Researcher: How does a small helical protein grip a surface where leucines and tryptophans lie beside charged side chains and strand backbone? It has to cover the greasy parts without stranding polar groups away from water. The target is a Cyanophyceae protein annotated as polyketide cyclase / dehydrase and lipid transport.

Target sequence: MLGTFQSSTIRIEVEASSSTLQRCLTEVGLLQQWLWPQQLQGSLPARLELGSTFAVQWGPVSITHQVETLLPKRLRLLMWGGADGYCDWMWGNGWVQLRVEAVSLLPLGLGQLLLLRQLQQFAQSQEQRPS

Starting minibinder: DEEEDKMAAEALLWNVEQAIKLLKEDDDDDLDDAIEALEKARDKLKKYIDEDGGDLDELFNEVFAILDEEMDIEELFEKIAKAILKKLEKKLAQ

This is the structural model for those sequences.
């Protein structure tokens, strides 16, 4: 629609297990803690499911996300609004990857870097906490 | 691999350059700190790309640190998003 097609894949090392990364990416209570300054909008279960829909804010700009694929080590989200396309999370022990392919006026790769660094810091803190 | 790392850095550089361009078009002195932070990040990315690369994770840590130290990261994204809305409003008025 509006903006430029953007395609970017960033993978980073994270000192966390795949099970910790899965929790951080799929449990709504944990998502709300590290996705600052964004607010999750929508009626969501405690853990994301296929079809779960929520909005994430970039200041005054909102991007709606919907879970398209949910596997033990992969989360693919359809996006529309402030960006039109997909973001695709994959992870394993010690690493996480985010791919973004979308049309937007926003510099999506800058947001991508921010999210990955925030997830890294949060996941490492969760790894230090026994259940 | 080194080629994938360089491509990732180039993609981020493009994003930073687009943000700088957008904020400069908005002719608002209140954006000078954001532009300065982004220009420092741009220079770091250019150096990485031009000079042989290196550890990509260290590059991303340094870029994030530059943006976070020069201003509140939340404020930076808010300013970028507001500038985008201004540009969209101008396009719709035409």
């Amino acid at each position: 629609m509006l903006g430029t097609f953007q395609s970017s894949t960033i993978r980073i090392e994270v000192e966390a297990s795949s099970s910790t990364l899965q929790r951080c990416l799929t449990e709504v209570g944990l998502l709300q803690q590290w996705l600052w300054p964004q607010q999750l909008q929508g009626s969501l279960p405690a853990r994301l499911e296929l079809g779960s829909t929520f909005a994430v804010q970039w200041g005054p700009v909102s991007i709606t996300h919907q879970v398209e694929t949910l596997l033990p080590k992969r989360l693919r989200l359809l996006m529309w609004g402030g960006a039109d396309g997909y973001c695709d999370w994959m992870w394993g022990n010690g690493w996480v990857q985010l791919r973004v392919e979308a049309v937007s006026l926003l510099p999506l790769g800058l947001g991508q870097l921010l999210l990955l660094r925030q997830l890294q810091q949060f996941a490492q803190s969760q790894e230090q906490r026994p259940s | 691999d080194e080629e994938e790392d360089k491509m990732a850095a180039e993609a981020l550089l493009w994003n930073v350059e687009q943000a700088i361009k957008l904020l400069k078009e908005d002719d608002d002195d209140d954006l000078d700190d954001a532009i300065e932070a982004l220009e420092k990040a741009r220079d770091k990315l250019k150096k990485y790309i031009d000079e042989d690369g290196g550890d990509l994770d260290e590059l991303f840590n340094e870029v994030f640190a530059i943006l976070d130290e020069e201003m509140d990261i939340e404020e930076l994204f808010e300013k970028i998003a507001k500038a985008i809305l201004k540009k969209l409003e101008k396009k719709l008025a035409q």

Modeller: The structures and binding effects here are all computed, and only experiments could confirm them. Each mutant of the binder is compared with the parent sequence, the best design up to that point.

Researcher: Take E78S, in binder helix 4. The glutamate only grazes target G59.

Modeller: Predicted binding is unchanged. Serine grazes G59 too, so the longer, charged side chain probably contributes little here.

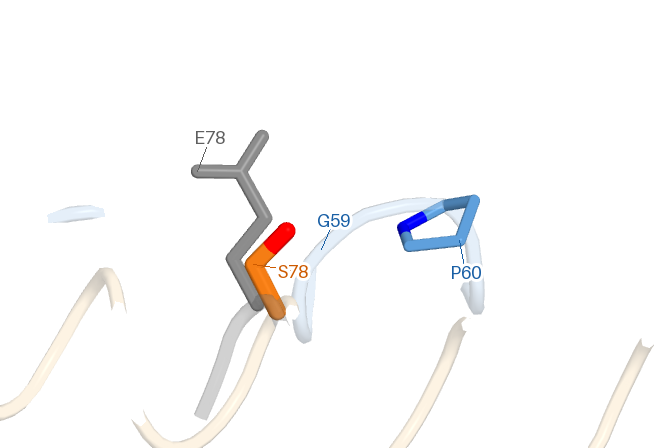
E78S near target G59 and P60, with the old side chain gray, the new one orange and target residues blue. Here and below, any dashes link polar atoms that lie close in one sampled model; the discussion ignores those that don't recur across predictions.

Researcher: What about E74L, in the same helix? That glutamate rests against target W36 and P37.

Modeller: This leaves predicted binding about where it was. Leucine meets target P37, Q38 and L114 instead, while binder F77 loses L114. Contacts seem to be traded with no net gain.

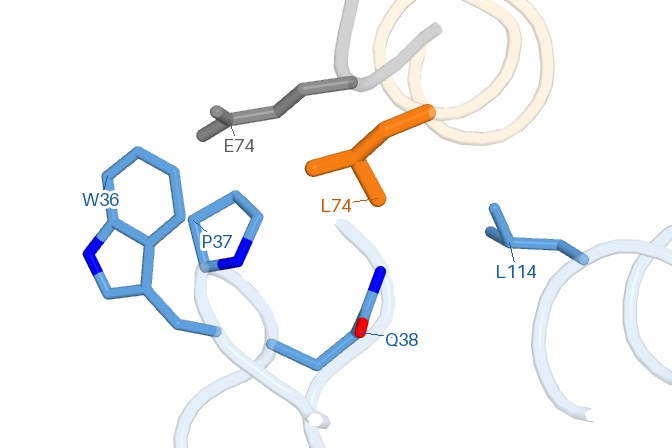
E74L with target W36, P37, Q38 and L114.

Researcher: A81R alters a helix 4 alanine nestled against target W58, P60 and V61.

Modeller: Predicted binding is sharply reduced, and the mutant has no reliable docked position. A long, charged side chain probably cannot fit this close, nonpolar spot.

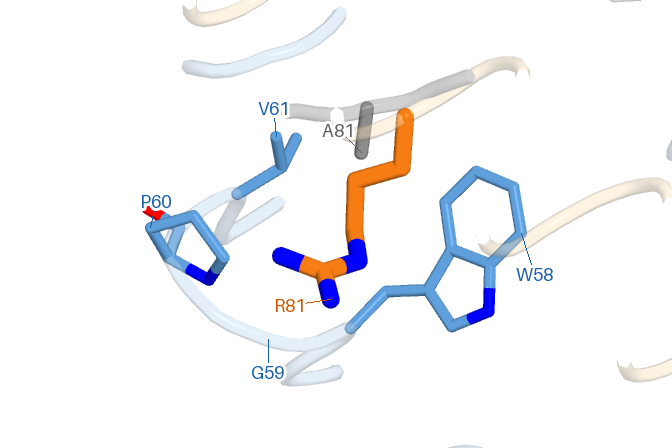
A81R with target W58, G59, P60 and V61.

Researcher: A turn further along, L85 lies on target P60 and V61. What does L85K do?

Modeller: Predicted binding is essentially unchanged. Lysine keeps P60, perhaps through its hydrocarbon stem, but loses V61. Elsewhere, binder K82 leaves P60 and binder D57 loses its salt bridge to target R117, with little apparent cost.

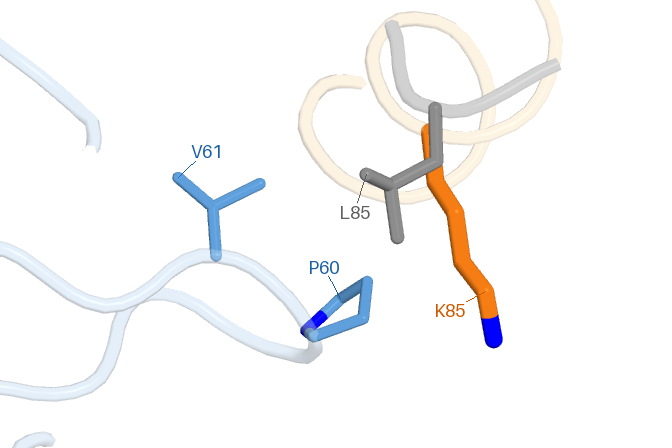
L85K beside target P60 and V61.

Researcher: In binder helix 3, L67 just brushes target L110. How does L67Y fare?

Modeller: Predicted binding is reduced, with no dependable model of the complex. So slight a contact doesn't explain that, though the ring may crowd the binder's own packing.

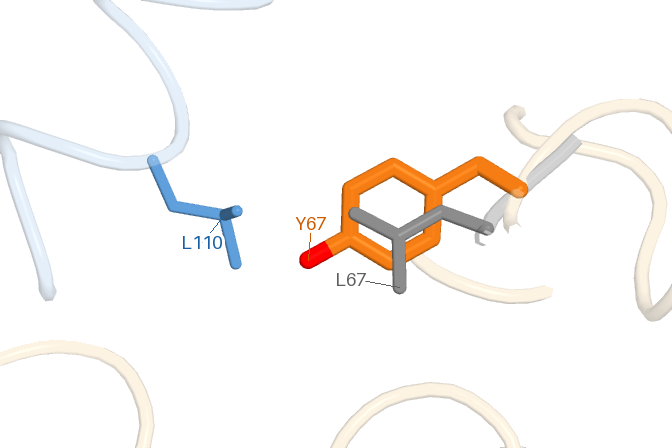
L67Y laid onto the earlier design's pose, near target L110.

Researcher: N15G is in helix 1. The asparagine touches target P107 and G109 and hydrogen-bonds to the backbone of L108 and G109.

Modeller: The mutant shows reduced predicted binding, and its placement is uncertain. Glycine has no side chain to make those bonds and also tends to loosen helices. Either could be responsible.

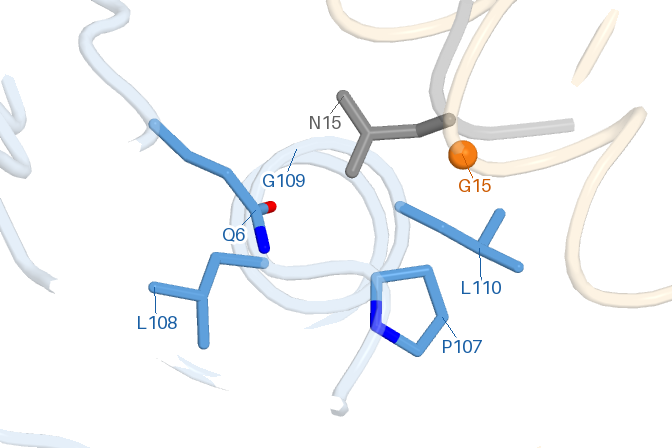
N15G with target P107, L108, G109 and L110.

Researcher: And I80P, where the helix 4 isoleucine leans on target P107?

Modeller: Predicted binding is greatly reduced, and no convincing complex emerges. Proline lacks the backbone NH that a helix needs, so it probably distorts the segment carrying binder F77, A81 and I84.

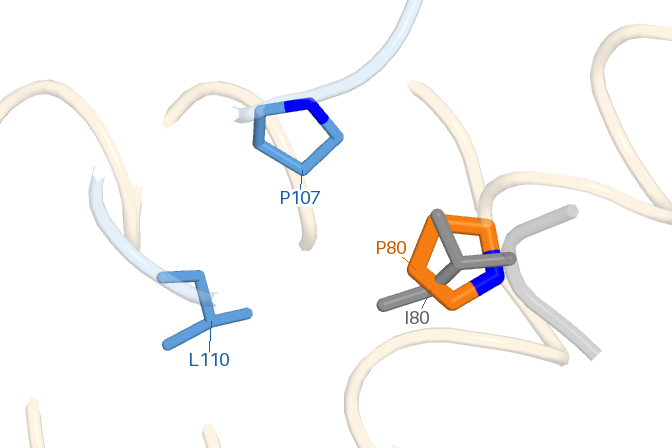
I80P near target P107 and L110.

Researcher: L67Q returns to the leucine that skims target L110.

Modeller: Here predicted binding is strongly reduced, again without a trustworthy arrangement. Since tyrosine also does poorly, leucine's shape and nonpolar character may support the binder's fold beneath the interface.

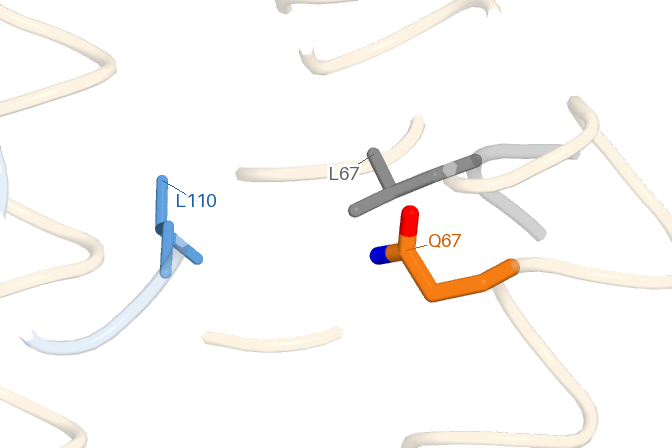
L67Q near target L110.

Researcher: K82A shortens a helix 4 lysine that lies against target P60.

Modeller: Predicted binding stays much the same. Alanine hardly reaches P60, which suggests that the lysine's contact is dispensable.

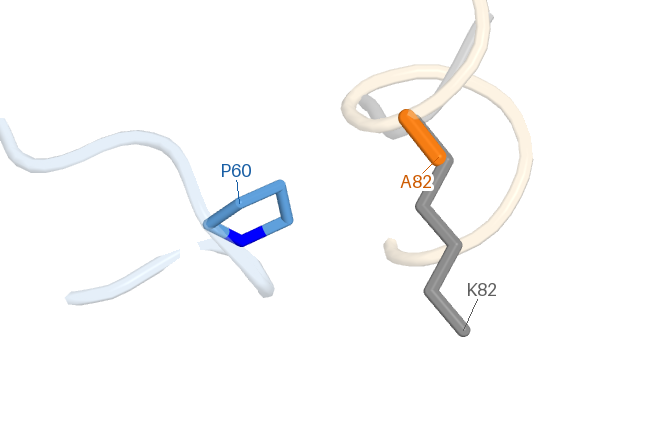
K82A beside target P60.

Researcher: With L85Y, a ring replaces the leucine on target P60 and V61.

Modeller: There is no real change in predicted binding. Like lysine, tyrosine retains P60 and gives up V61, so this position appears to have room for varied side chains.

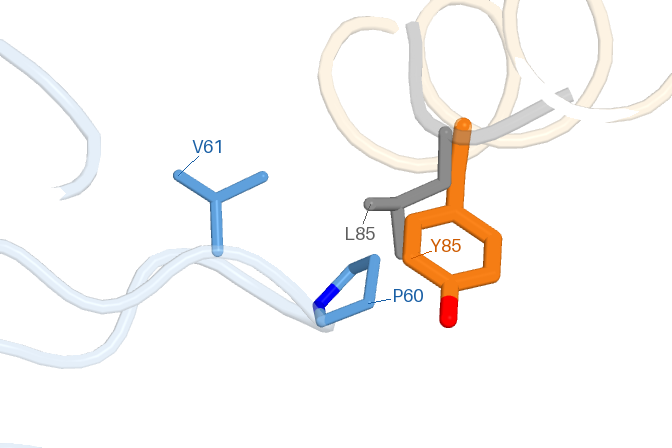
L85Y beside target P60 and V61.

Researcher: Back in helix 1, L12 sits against target L110 and L113. What happens with L12W?

Modeller: Predicted binding is reduced, and the binder cannot be placed with confidence. Tryptophan is hydrophobic too, but may be too bulky for the space against the target's helix.

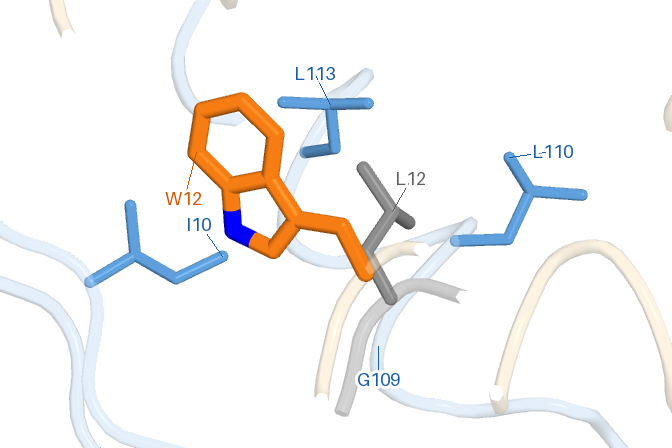
L12W with target I10, G109, L110 and L113.

Researcher: L12A puts a small side chain against those same target leucines.

Modeller: That greatly reduces predicted binding, with no settled complex. Alanine probably leaves a gap, at the interface or within the binder. Together, the substitutions suggest that this spot needs a medium-sized hydrophobe.

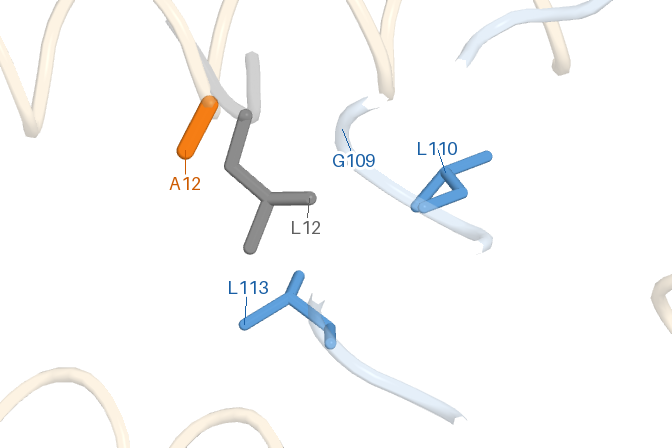
L12A with target G109, L110 and L113.

Researcher: E74I revisits the glutamate on target W36 and P37.

Modeller: Predicted binding is effectively unchanged. Isoleucine contacts only P37. As with leucine, a greasier side chain seems to earn nothing at this edge of the site.

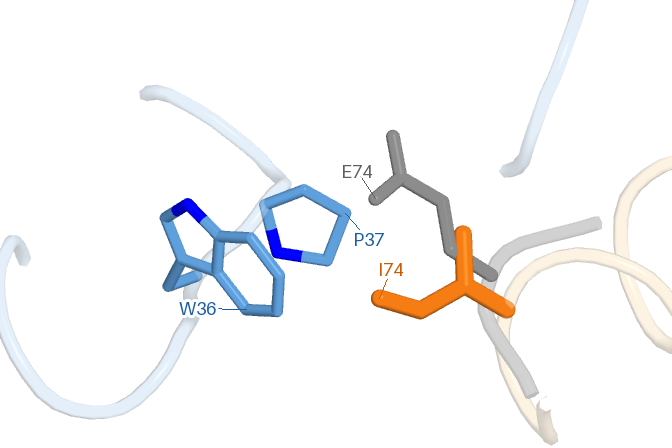
E74I with target W36 and P37.

Researcher: L85M offers target P60 and V61 a more flexible partner than leucine.

Modeller: Predicted binding holds level. Methionine keeps both contacts, while binder L12 loses target L113. Position 85 again looks permissive, and the starting design is still the parent sequence.

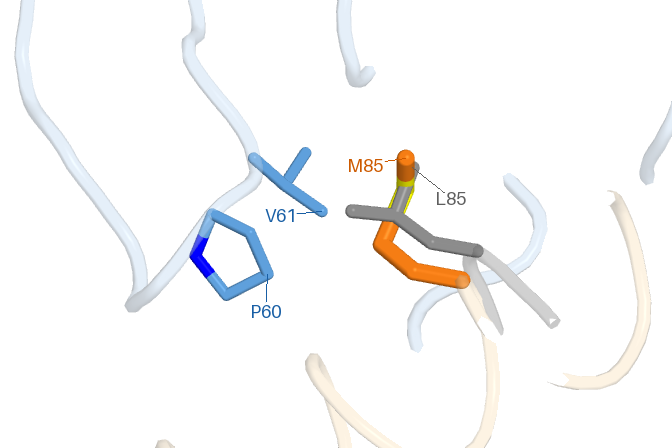
L85M beside target P60 and V61.

Researcher: D57T is in helix 3, where the aspartate forms a salt bridge with target R117.

Modeller: Predicted binding is greatly improved, and this mutant becomes the parent sequence. Threonine packs against target I12 and hydrogen-bonds to the backbone of E13. Binder F60 gains target L116, and binder F64 gains L113, although binder D55 now lies near the like-charged E13.

An exposed salt bridge is often worth little, because water competes for both charges. A neutral residue offering both a methyl and a hydroxyl plausibly lets the helix settle better against the target's strand.

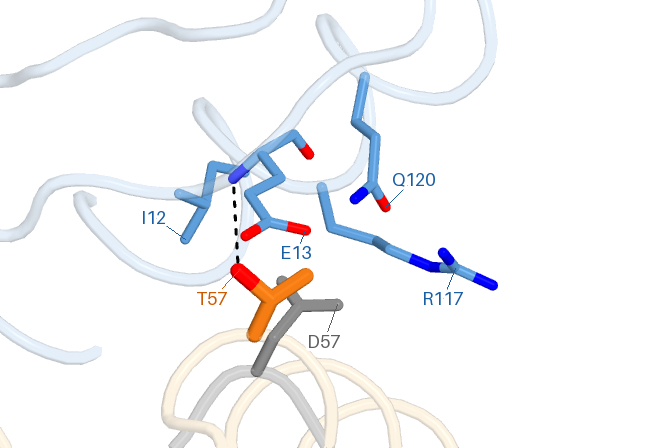
D57T with target I12, E13, R117 and Q120.

Researcher: On that parent sequence, what about A81Y? The alanine now touches target W58 and P60.

Modeller: Predicted binding is reduced, so alanine stays. Tyrosine keeps W58 and reaches target L106 but loses P60. Binder L85 also loses target V61, while binder A11 gains target S8. As with arginine, bulk seems to be the trouble, here perhaps displacing helix 4 from the target's loop.

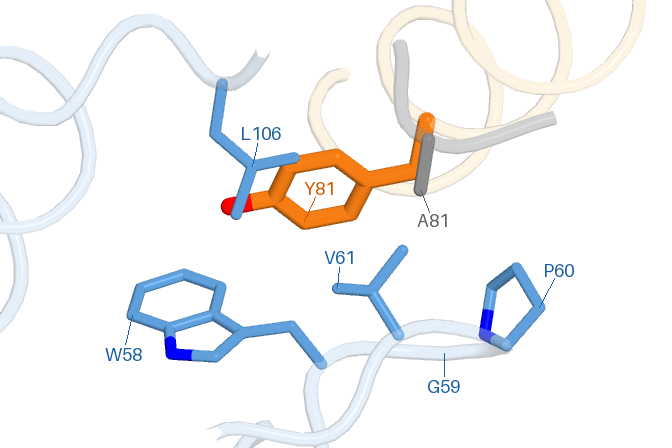
A81Y with target W58, P60, V61 and L106.

Researcher: L56F changes a helix 3 leucine that makes only glancing contact with target I10 and R11.

Modeller: Predicted binding is improved, and the substitution is kept. Phenylalanine packs against target I10 and I12, and binder A8 and L12 also come into contact with I10. The ring probably fills out a hydrophobic cluster over the strand that leucine could scarcely reach.

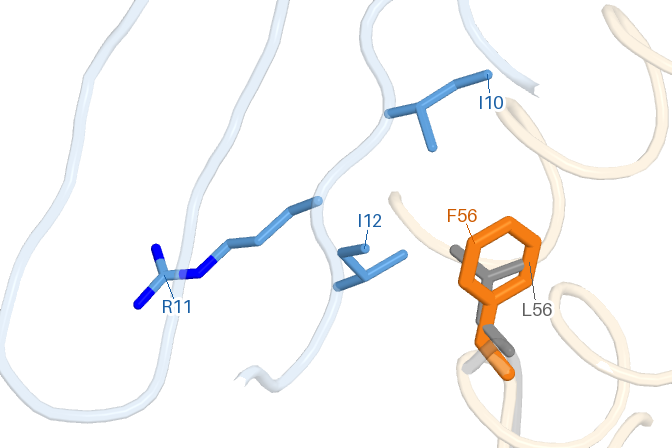
L56F with target I10, R11 and I12.

Researcher: Which design comes out best overall?

Modeller: The one carrying L56F+D57T. Its predicted binding is greatly improved over the start, and its interface is modelled with confidence.

Final sequence: DEEEDKMAAEALLWNVEQAIKLLKEDDDDDLDDAIEALEKARDKLKKYIDEDGGDFTELFNEVFAILDEEMDIEELFEKIAKAILKKLEKKLAQ

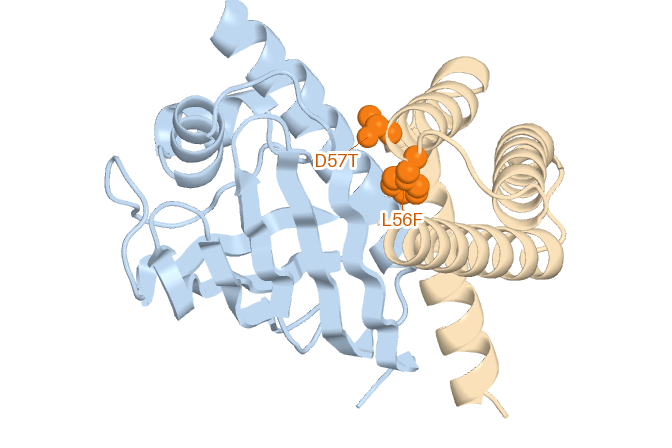
The whole final complex, with the target pale blue, the binder pale orange and the side chains that differ from the start as orange spheres.

Researcher: So what does this target want from a binder?

Modeller: The predictions favor hydrophobic coverage of its strand and helix, with precisely placed hydrogen bonds to its backbone. On the binder, that means an aromatic ring at 56 over target I10 and I12, threonine at 57 bonding to E13, and asparagine at 15 bonding to L108 and G109. Binder F60, F64 and F77 cover the target's helix around L110, L113 and L114, though their importance is inferred from contacts alone.

The predictions also favor leucine at binder positions 12 and 67, isoleucine at 80 against target P107, and little alanine at 81 against target P60. Positions 74, 78, 82 and 85 tolerate the substitutions tried but gain nothing from them. The things to avoid are bulk at 81, a much larger or smaller residue at 12, polar groups at 67, glycine at 15 and proline within helix 4.